Mutations in an antibody Fv modelled against holo-ACP synthase

The target is holo-ACP synthase from Streptomyces, with the sequence: MTQPLIGVDVVPLSRVRELTAPGAGPLLGRYLSAAELIASRTPDGAADEAGIAGRLAAKEAVFKLFGAVRRPVPWRGIEVLRGPGGRPGVRLSGKGAELARHAGLGPIDVSISHDAGFAIAVAAASTSHDRTASAPPNGAASGRS

The starting Fv, numbered sequentially along each chain, is: VH: EVQLEQSGAELMKPGASVKISCKATGYTFTDYAMEWIKQRPGHSLEWIGEIYPENGAAYYNEKVKGKVTFTADASSNTAYMQLSSLTSEDSAVYYCARRQAGILYWGQGTTLTVSS VL: DIELTQSPATLSVTPGDSVSLSCRASQSVDTILHWYQQKSHESPRLLIKYATTLESGIPSRFSGSGSGTDFTLSINSVETEDFGVYFCQQSDLRTITFGGGTKLDIK

Folding the sequences together gives this model.
């Protein structure tokens, strides 16, 4: 049986201003893929701060689905781009795809909202892995996989 | 010109609490995170955490959980760090630093001495 | 967390010597690495930003190079005012990390 997983994250727009400040181009490119950088511009060529905040929140929400405690976030390996109908979609590559496969995840859905100077993202997927907190033969512990 | 002016040196007894201030001038206080860094004699710099003055959101290094509390007062352009239950291991220079584009711009430091 | 390892821990030189200080990251930080100088009883001062860009007002004898995991700060013809401790720093959205420092001493 599959089990549902949910990840949630909140990113303040003020954090994004650091990434889009003059001279911060190398910093932003650490977190966004080339496709995401292109998608994160307003029609007049300026940085879309709200869109960037939403993408960062979504990437962190997706990362929480992996259960990869103390692993680095594979920022560019978790791409958030417009899918059909303009909805946000998740594309995994490299370490992002590897972690999702290890966690047994099915398709990942995300939803993003903005209000009051924040972006919030929810990520959801099903896992085939057992999430029970039952005691294993050698002791009681909640497992992550 | 950007300046971070920290409160003066503190001599404290074990078990007390202290509040160190960092007053910002020369920039829009609410646009940037304020970082706090500890440096004990003979040790490297240790990141304590940060506060976002716009909304008061604070994030702490796991190693200092429960020891420190950050606050910010946008009306006075001042960030604060409170340390509780002081021990001799808290004796250090404490820096505030404005973070801009991943780069740190440092205050002058506040020396805290905890002794019996 | 991303760890930064600096070497050597101490480097003793004569004024006029040229030196290189190393900073190695546990994972790629692209070019997002900054160098600071800290003299005795002073706060750190920014020297190099984004691996290679010299901060305004810093003497041109300082330079930085590297990307990914291996970074170098170079000082051509060390002057007596250059003695002190040098730190590398990175930040990501989750943490800020410093190297352990390299102390530049007079020989």
């Amino acid at each position: 049986m599959t089990q549902p997983l949910i990840g949630v994250d909140v990113v303040p727009l003020s954090r994004v201003r650091e990434l889009t400040a003059p001279g911060a181009g190398p910093l932003l490119g650490r977190y966004l893929s080339a496709a995401e950088l292109i998608a994160s511009r307003t029609p007049d060529g300026a940085a879309d701060e709200a869109g960037i905040a939403g993408r960062l929140a979504a990437k962190e929400a997706v990362f929480k689905l992996f259960g990869a405690v103390r692993r680095p976030v594979p920022w560019r390996g978790i791409e958030v781009l417009r899918g059909p109908g303009g909805r946000p979609g998740v594309r995994l590559s490299g370490k992002g795809a590897e972690l999702a496969r290890h966690a047994g995840l099915g398709p990942i859905d995300v939803s993003i909202s903005h209000d009051a100077g924040f972006a919030i993202a929810v990520a959801a997927a099903s896992t085939s892995h057992d999430r029970t907190a039952s005691a294993p033969p050698n002791g009681a512990a909640s497992g992550r996989s | 010109e950007v300046q971070l002016e920290q409160s003066g040196a503190e001599l404290m007894k074990p078990g007390a609490s202290v509040k160190i201030s960092c007053k910002a001038t020369g920039y829009t206080f609410t646009d940037y995170a304020m970082e706090w860094i500890k440096q004990r004699p003979g040790h490297s710099l240790e990141w304590i955490g940060e506060i976002y003055p716009e909304n008061g959101a604070a994030y702490y290094n796991e190693k200092v959980k429960g020891k420190v509390t950050f606050t910010a007062d946008a009306s006075s352009n001042t960030a604060y760090m409170q340390l509780s239950s002081l021990t001799s291991e808290d004796s250090a220079v404490y820096y505030c630093a404005r973070r801009q584009a991943g780069i740190l711009y440092w205050g002058q430091g506040t020396t805290l001495t905890v002794s019996s | 967390d991303i760890e930064l390892t600096q070497s050597p821990a101490t480097l003793s030189v004569t004024p006029g010597d040229s030196v290189s200080l190393s900073c190695r990251a546990s994972q790629s930080v692209d070019t997002i690495l900054h160098w600071y100088q800290q003299k005795s009883h002073e706060s750190p001062r920014l020297l190099i930003k984004y691996a290679t860009t010299l901060e305004s007002g810093i003497p041109s004898r300082f330079s930085g190079s590297g990307s990914g995991t291996d970074f170098t700060l170079s000082i051509n013809s060390v002057e007596t005012e250059d003695f002190g401790v040098y730190f590398c720093q990175q930040s990501d959205l989750r943490t800020i990390t410093f190297g352990g420092g390299t102390k530049l001493d007079i020989k």

All structures and binding effects described here are computational predictions, with no experimental measurement behind them.

The first candidate carries light-chain D92G, replacing a CDR-L3 aspartate that only grazes target R30 and Y31. It is a poorer predicted binder than the starting design, which remains the template. No reliable pose emerges. The aspartate's faint contacts do not explain the loss, although glycine may leave the loop too flexible.

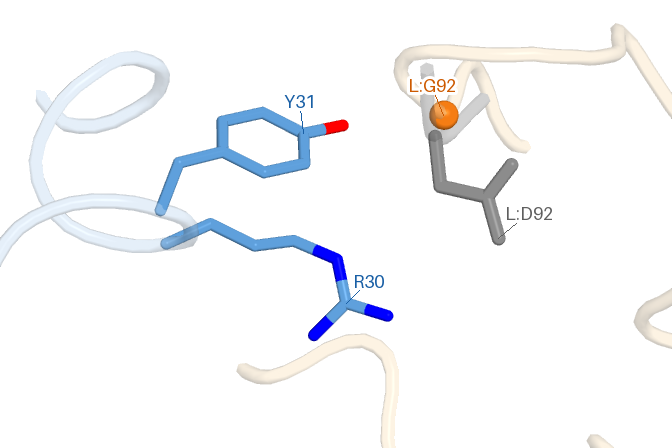
Light-chain D92G beside target R30 and Y31, with the old side chain in gray, the new one in orange and target residues in blue. These views use one predicted model apiece and draw its polar contacts as dashes; the text goes by what most predictions agree on, which may be fewer bonds.

Heavy-chain R99Y and G102E are next combined with light-chain Y50I. In CDR-H3, R99 forms a salt bridge with target E18 and the G102 backbone hydrogen-bonds to it, while Y50 rests on target P26. The result is a much poorer predicted binder, without a dependable pose. Removing a positive charge and adding a negative one beside E18 is plausibly unfavorable, but the mutations are not separated.

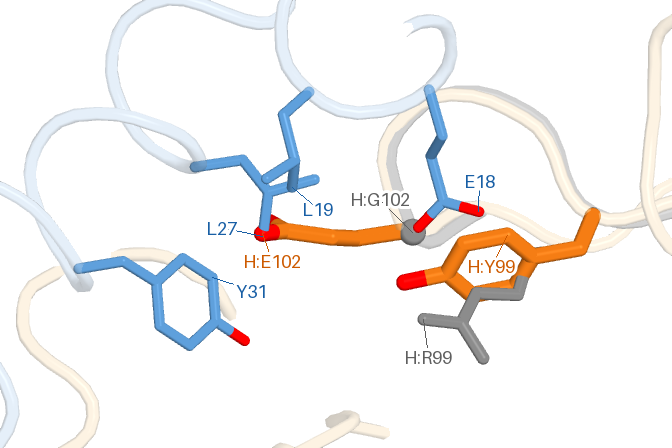
Heavy-chain G102E and R99Y, laid onto the template's pose, near target E18, L19, L27 and Y31.

Another candidate joins heavy-chain A58T to light-chain I32V and L93F. A58 has no lasting target contact, I32 packs against target P26 and L27, and L93 lies among target R15, Y31, L56 and W75. This is a better predicted binder and becomes the template. T58 stays out of contact, and V32 additionally reaches target R30. F93 keeps the leucine's partners and adds target V11 and a backbone hydrogen bond to R15. A larger ring may fill this partly aromatic pocket better, though the gain belongs to the three mutations together.

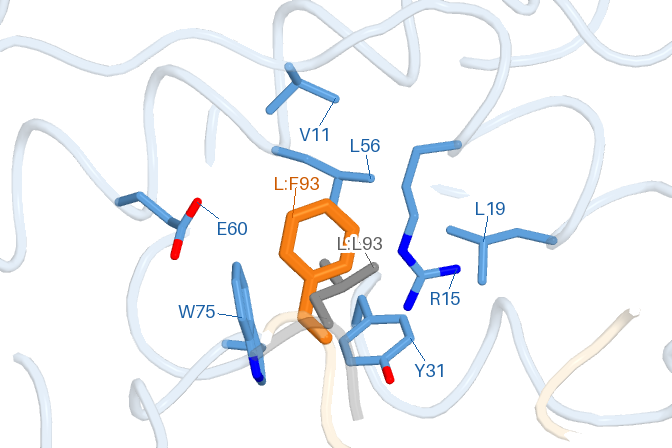
Light-chain L93F among target V11, R15, Y31, L56 and W75.

Heavy-chain Q100E and A101G are then tested with light-chain V32I. Q100 brushes target E18, A101 hydrogen-bonds to E18 through its backbone and packs on target A24, and V32 contacts target P26, L27 and R30. The candidate is a much poorer predicted binder. I32 keeps the valine's partners, but G101 loses both the hydrogen bond and the packing. A looser CDR-H3 and an extra acid near E18 could each contribute.

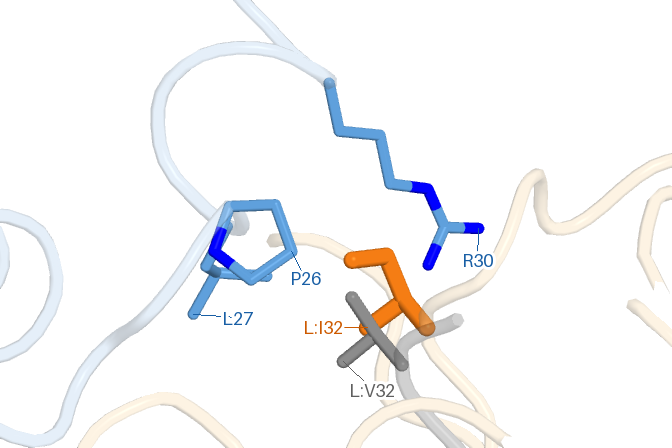
Light-chain V32I with target P26, L27 and R30.

Heavy-chain R99W alone replaces the arginine that pairs with target E18 and lies against the like-charged target R15. It yields a much poorer predicted binder that cannot be placed with confidence. The salt bridge apparently matters more than any repulsion from R15, although tryptophan may also be too bulky here.

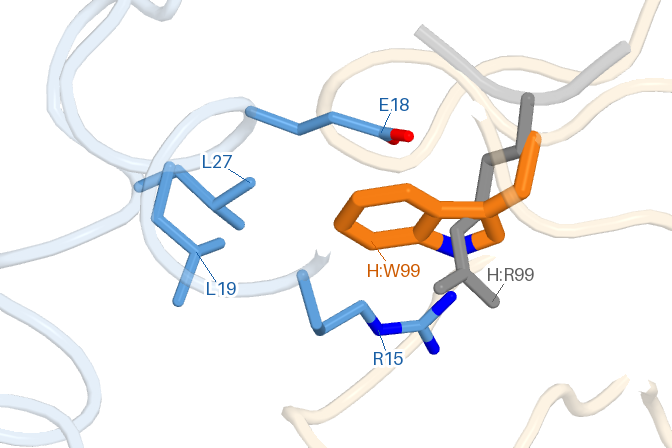
Heavy-chain R99W near target R15, E18, L19 and L27.

Heavy-chain N55M and G102L alter a CDR-H2 residue resting on target F118 and the glycine whose backbone binds target E18. The pair gives a comparable predicted binder, and the template is kept. M55 extends to target P12, L102 meets target L19 and L27, and salt bridges appear elsewhere. However, the backbone bonds from heavy-chain positions 101 and 102 to E18 disappear, so gains and losses may cancel.

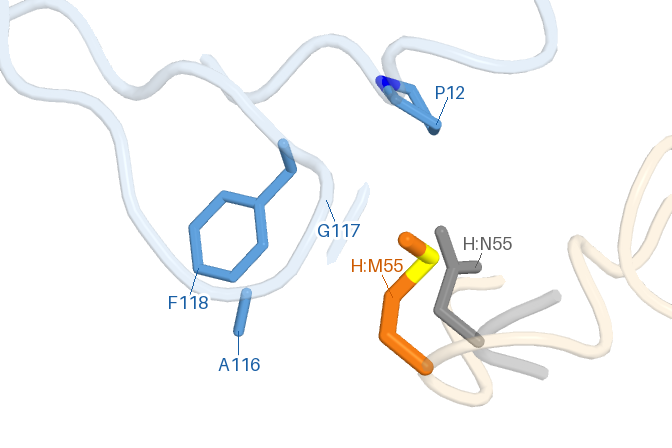
Heavy-chain N55M beside target P12 and F118.

Heavy-chain A101L enlarges the alanine that touches target A24 and bonds through its backbone to target E18. The candidate is a better predicted binder and is adopted as the template. Leucine preserves both interactions and also covers target G23. Elsewhere, heavy-chain N55 gains a hydrogen bond to target S14, while some packing on target F118 and R15 is lost. The longer nonpolar side chain probably buries more of the exposed surface where a target loop enters a helix.

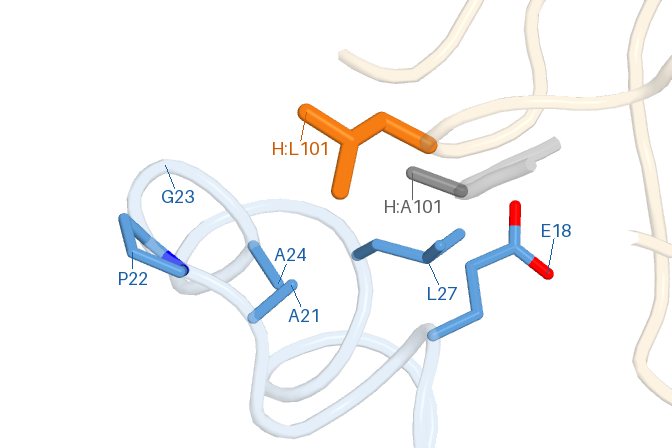
Heavy-chain A101L near target E18, G23 and A24.

Light-chain F93E puts an acid in place of the ring enclosed by target V11, R15, Y31, L56, E60 and W75. A much poorer predicted binder results, with no trustworthy pose. Burying a carboxylate among nonpolar groups and near E60 is likely to be costly, even with R15 close by.

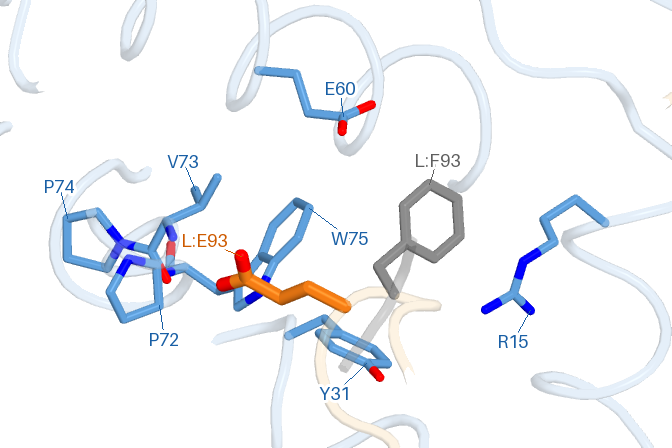
Light-chain F93E, laid onto the template's pose, near target R15, Y31, E60 and W75.

Light-chain T53E changes a CDR-L2 residue that makes no persistent contact with the target. The candidate is an equivalent predicted binder, and the mutation is not retained. The glutamate is also out of contact, which probably explains why its charge is tolerated.

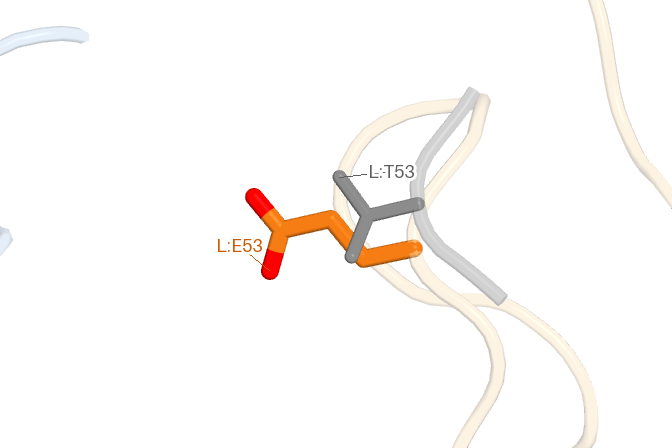
Light-chain T53E, with no target residue close enough to be drawn.

Heavy-chain E54H and L101D replace, respectively, the salt-bridge partner of target R17 and the leucine that covers target G23 and A24. Together they make a poorer predicted binder, and the pose shifts. H54 lies against target F118 instead of pairing with R17, while D101 only skims target E18. The lost ion pair and the exchange of nonpolar packing for an acid near E18 are both plausible causes.

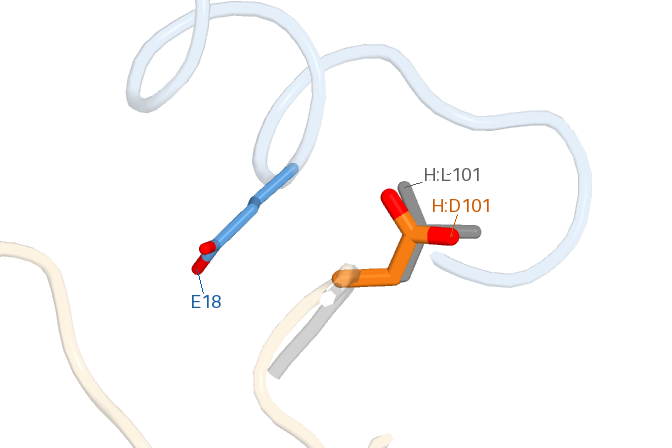
Heavy-chain L101D near target E18, with the template laid onto the new pose.

The next candidate combines heavy-chain N55T with light-chain F93M and R94Q. N55 hydrogen-bonds to target S14, F93 fills the pocket by target Y31 and W75, and R94 forms salt bridges with target D9 and E60. It is a much poorer predicted binder, again with an altered pose. T55 loses the hydrogen bond, M93 gives up target V11, E60 and the backbone bond to R15, and neutral Q94 forms neither salt bridge. With losses at every site, none can be singled out.

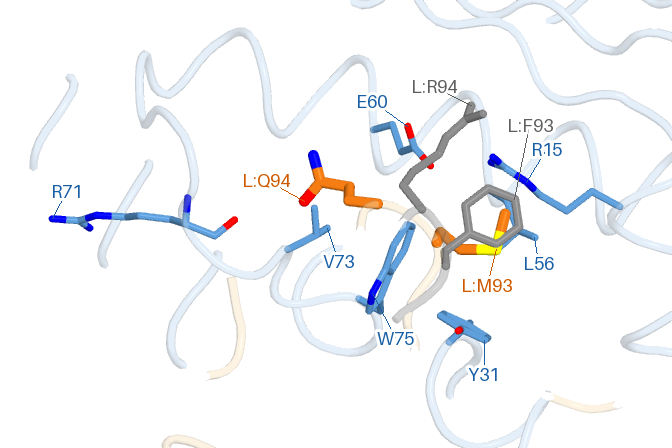
Light-chain F93M and R94Q with target R15, Y31, E60, R71, V73 and W75.

Heavy-chain A57I is paired with light-chain S91Y. A57 has no stable target contact, whereas the S91 backbone hydrogen-bonds to target R30 and Y31. This candidate is a better predicted binder and serves as the new template. I57 reaches P12 and F118 on the target's strands, Y91 keeps the backbone bonds, and heavy-chain Y52 gains packing on target S14. The added nonpolar contact in CDR-H2 is a plausible benefit, but its share cannot be separated from the tyrosine's.

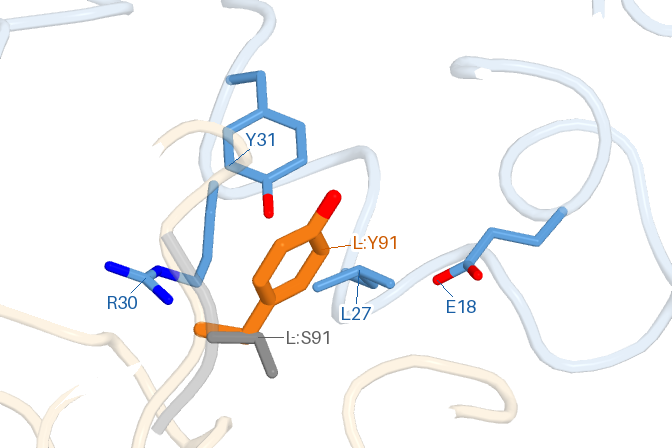
Light-chain S91Y near target E18, L27, R30 and Y31.

Heavy-chain R99A is introduced alongside light-chain T31L and R94K. R99 pairs with target E18, T31 lightly touches target P26, and R94 now lies against target E60, V73 and W75. The combination is a much poorer predicted binder and lacks a convincing pose. As with tyrosine and tryptophan at heavy-chain position 99, the salt bridge cannot form. Since alanine is small, lost charge fits all three cases better than bulk, though the light-chain mutations may contribute.

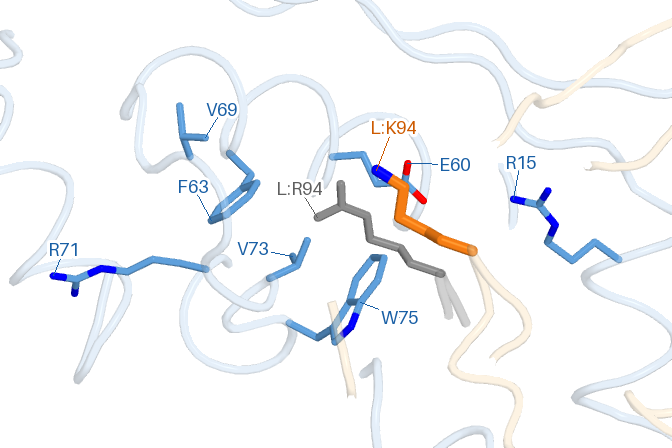
Light-chain R94K near target E60, V73 and W75.

Heavy-chain E54R reverses the charge that pairs with target R17, and light-chain Y91S restores serine where the backbone binds target R30 and Y31. The outcome is a much poorer predicted binder. R54 finds no stable partner, S91 keeps only the bond to R30, and CDR-H2 loses its hold on target S14. Repulsion from R17 is a likely factor, though the missing tyrosine may also matter.

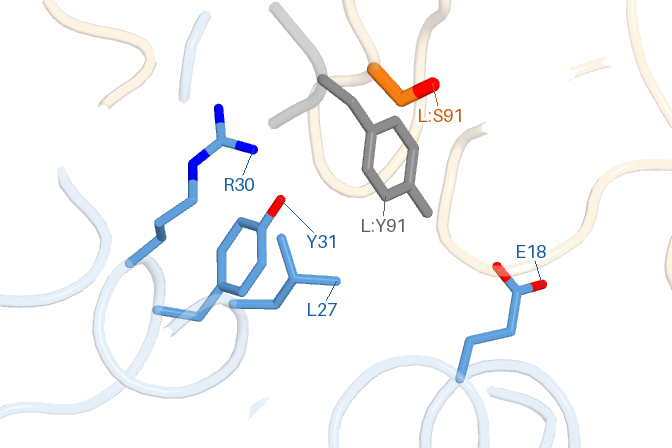
Light-chain Y91S near target E18, L27, R30 and Y31.

Light-chain D30E lengthens a CDR-L1 acid that packs on target R30 and forms a salt bridge with target R76. This conservative mutation gives a poorer predicted binder. Glutamate keeps both interactions, so the contacts do not account for the difference. The shorter side chain may simply fit the spacing with less strain.

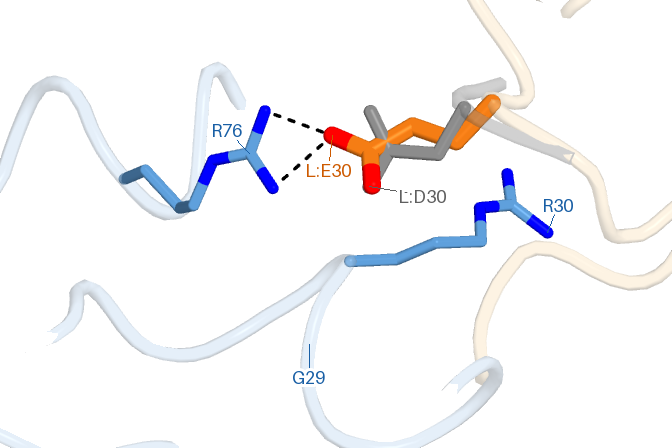
Light-chain D30E beside target G29, R30 and R76.

Heavy-chain G102F is combined with light-chain V32I and Y91I. The G102 backbone binds target E18, V32 packs on target P26, L27 and R30, and the Y91 backbone binds target R30 and Y31. The candidate is a much poorer predicted binder. F102 keeps its bond and spreads over target R15, L19 and L27, but I32 leaves P26 and I91 loses its backbone bonds. Leucine at heavy-chain position 102 was tolerated in another combination, so any crowding may reflect the larger ring or its branched light-chain neighbors.

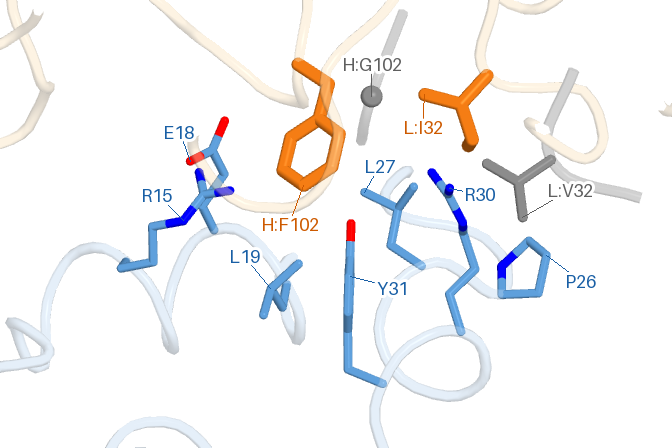
Heavy-chain G102F and light-chain V32I near target E18, L19, P26, L27 and R30.

Light-chain D30Y and Y50H replace the acid paired with target R76 and the tyrosine resting on target P26. They produce a much poorer predicted binder. Y30 lies against target R30 and R76 without a salt bridge, and neither H50 nor light-chain V32 maintains contact with P26. The lost charge pairing and the uncovered proline probably both count.

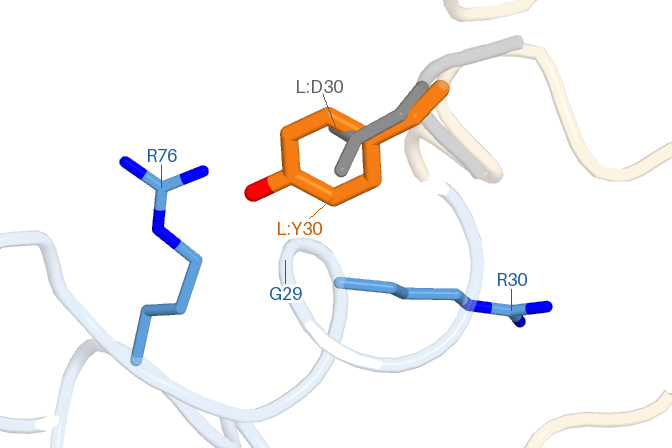
Light-chain D30Y beside target G29, R30 and R76.

The best design overall is the template carrying heavy-chain A57I, A58T and A101L with light-chain I32V, S91Y and L93F. It is a much better predicted binder than the starting Fv, and its interface is modelled with confidence.

Its sequence is: VH: EVQLEQSGAELMKPGASVKISCKATGYTFTDYAMEWIKQRPGHSLEWIGEIYPENGITYYNEKVKGKVTFTADASSNTAYMQLSSLTSEDSAVYYCARRQLGILYWGQGTTLTVSS VL: DIELTQSPATLSVTPGDSVSLSCRASQSVDTVLHWYQQKSHESPRLLIKYATTLESGIPSRFSGSGSGTDFTLSINSVETEDFGVYFCQQYDFRTITFGGGTKLDIK

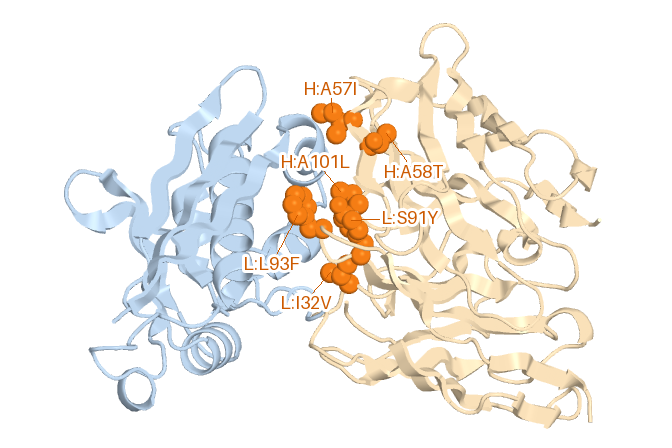
The final complex, with the target in pale blue, the binder in pale orange and side chains that differ from the start as orange spheres.

Against this target, the predictions favor a large nonpolar residue, phenylalanine among those tried, at light-chain position 93 in the pocket lined by target V11, R15, Y31, L56 and W75. They also favor complementary charges: heavy-chain R99 for target E18, light-chain D30 rather than glutamate for target R76 and, on evidence from combined mutations, heavy-chain E54 for target R17. Leucine at heavy-chain position 101 suits the surface around target A24.

Support is less direct for heavy-chain I57 on target P12 and F118, light-chain V32 and Y50 on target P26, and light-chain Y91 and R94, since these were changed only in combination. The favored designs also preserve backbone hydrogen bonds from CDR-H3 to target E18 and from CDR-L3 to target R30 and Y31. The predictions argue against acids in the pocket or added near target E18, against removing the paired charges, and against glycine at light-chain position 92. More contact is not enough when it displaces these polar interactions.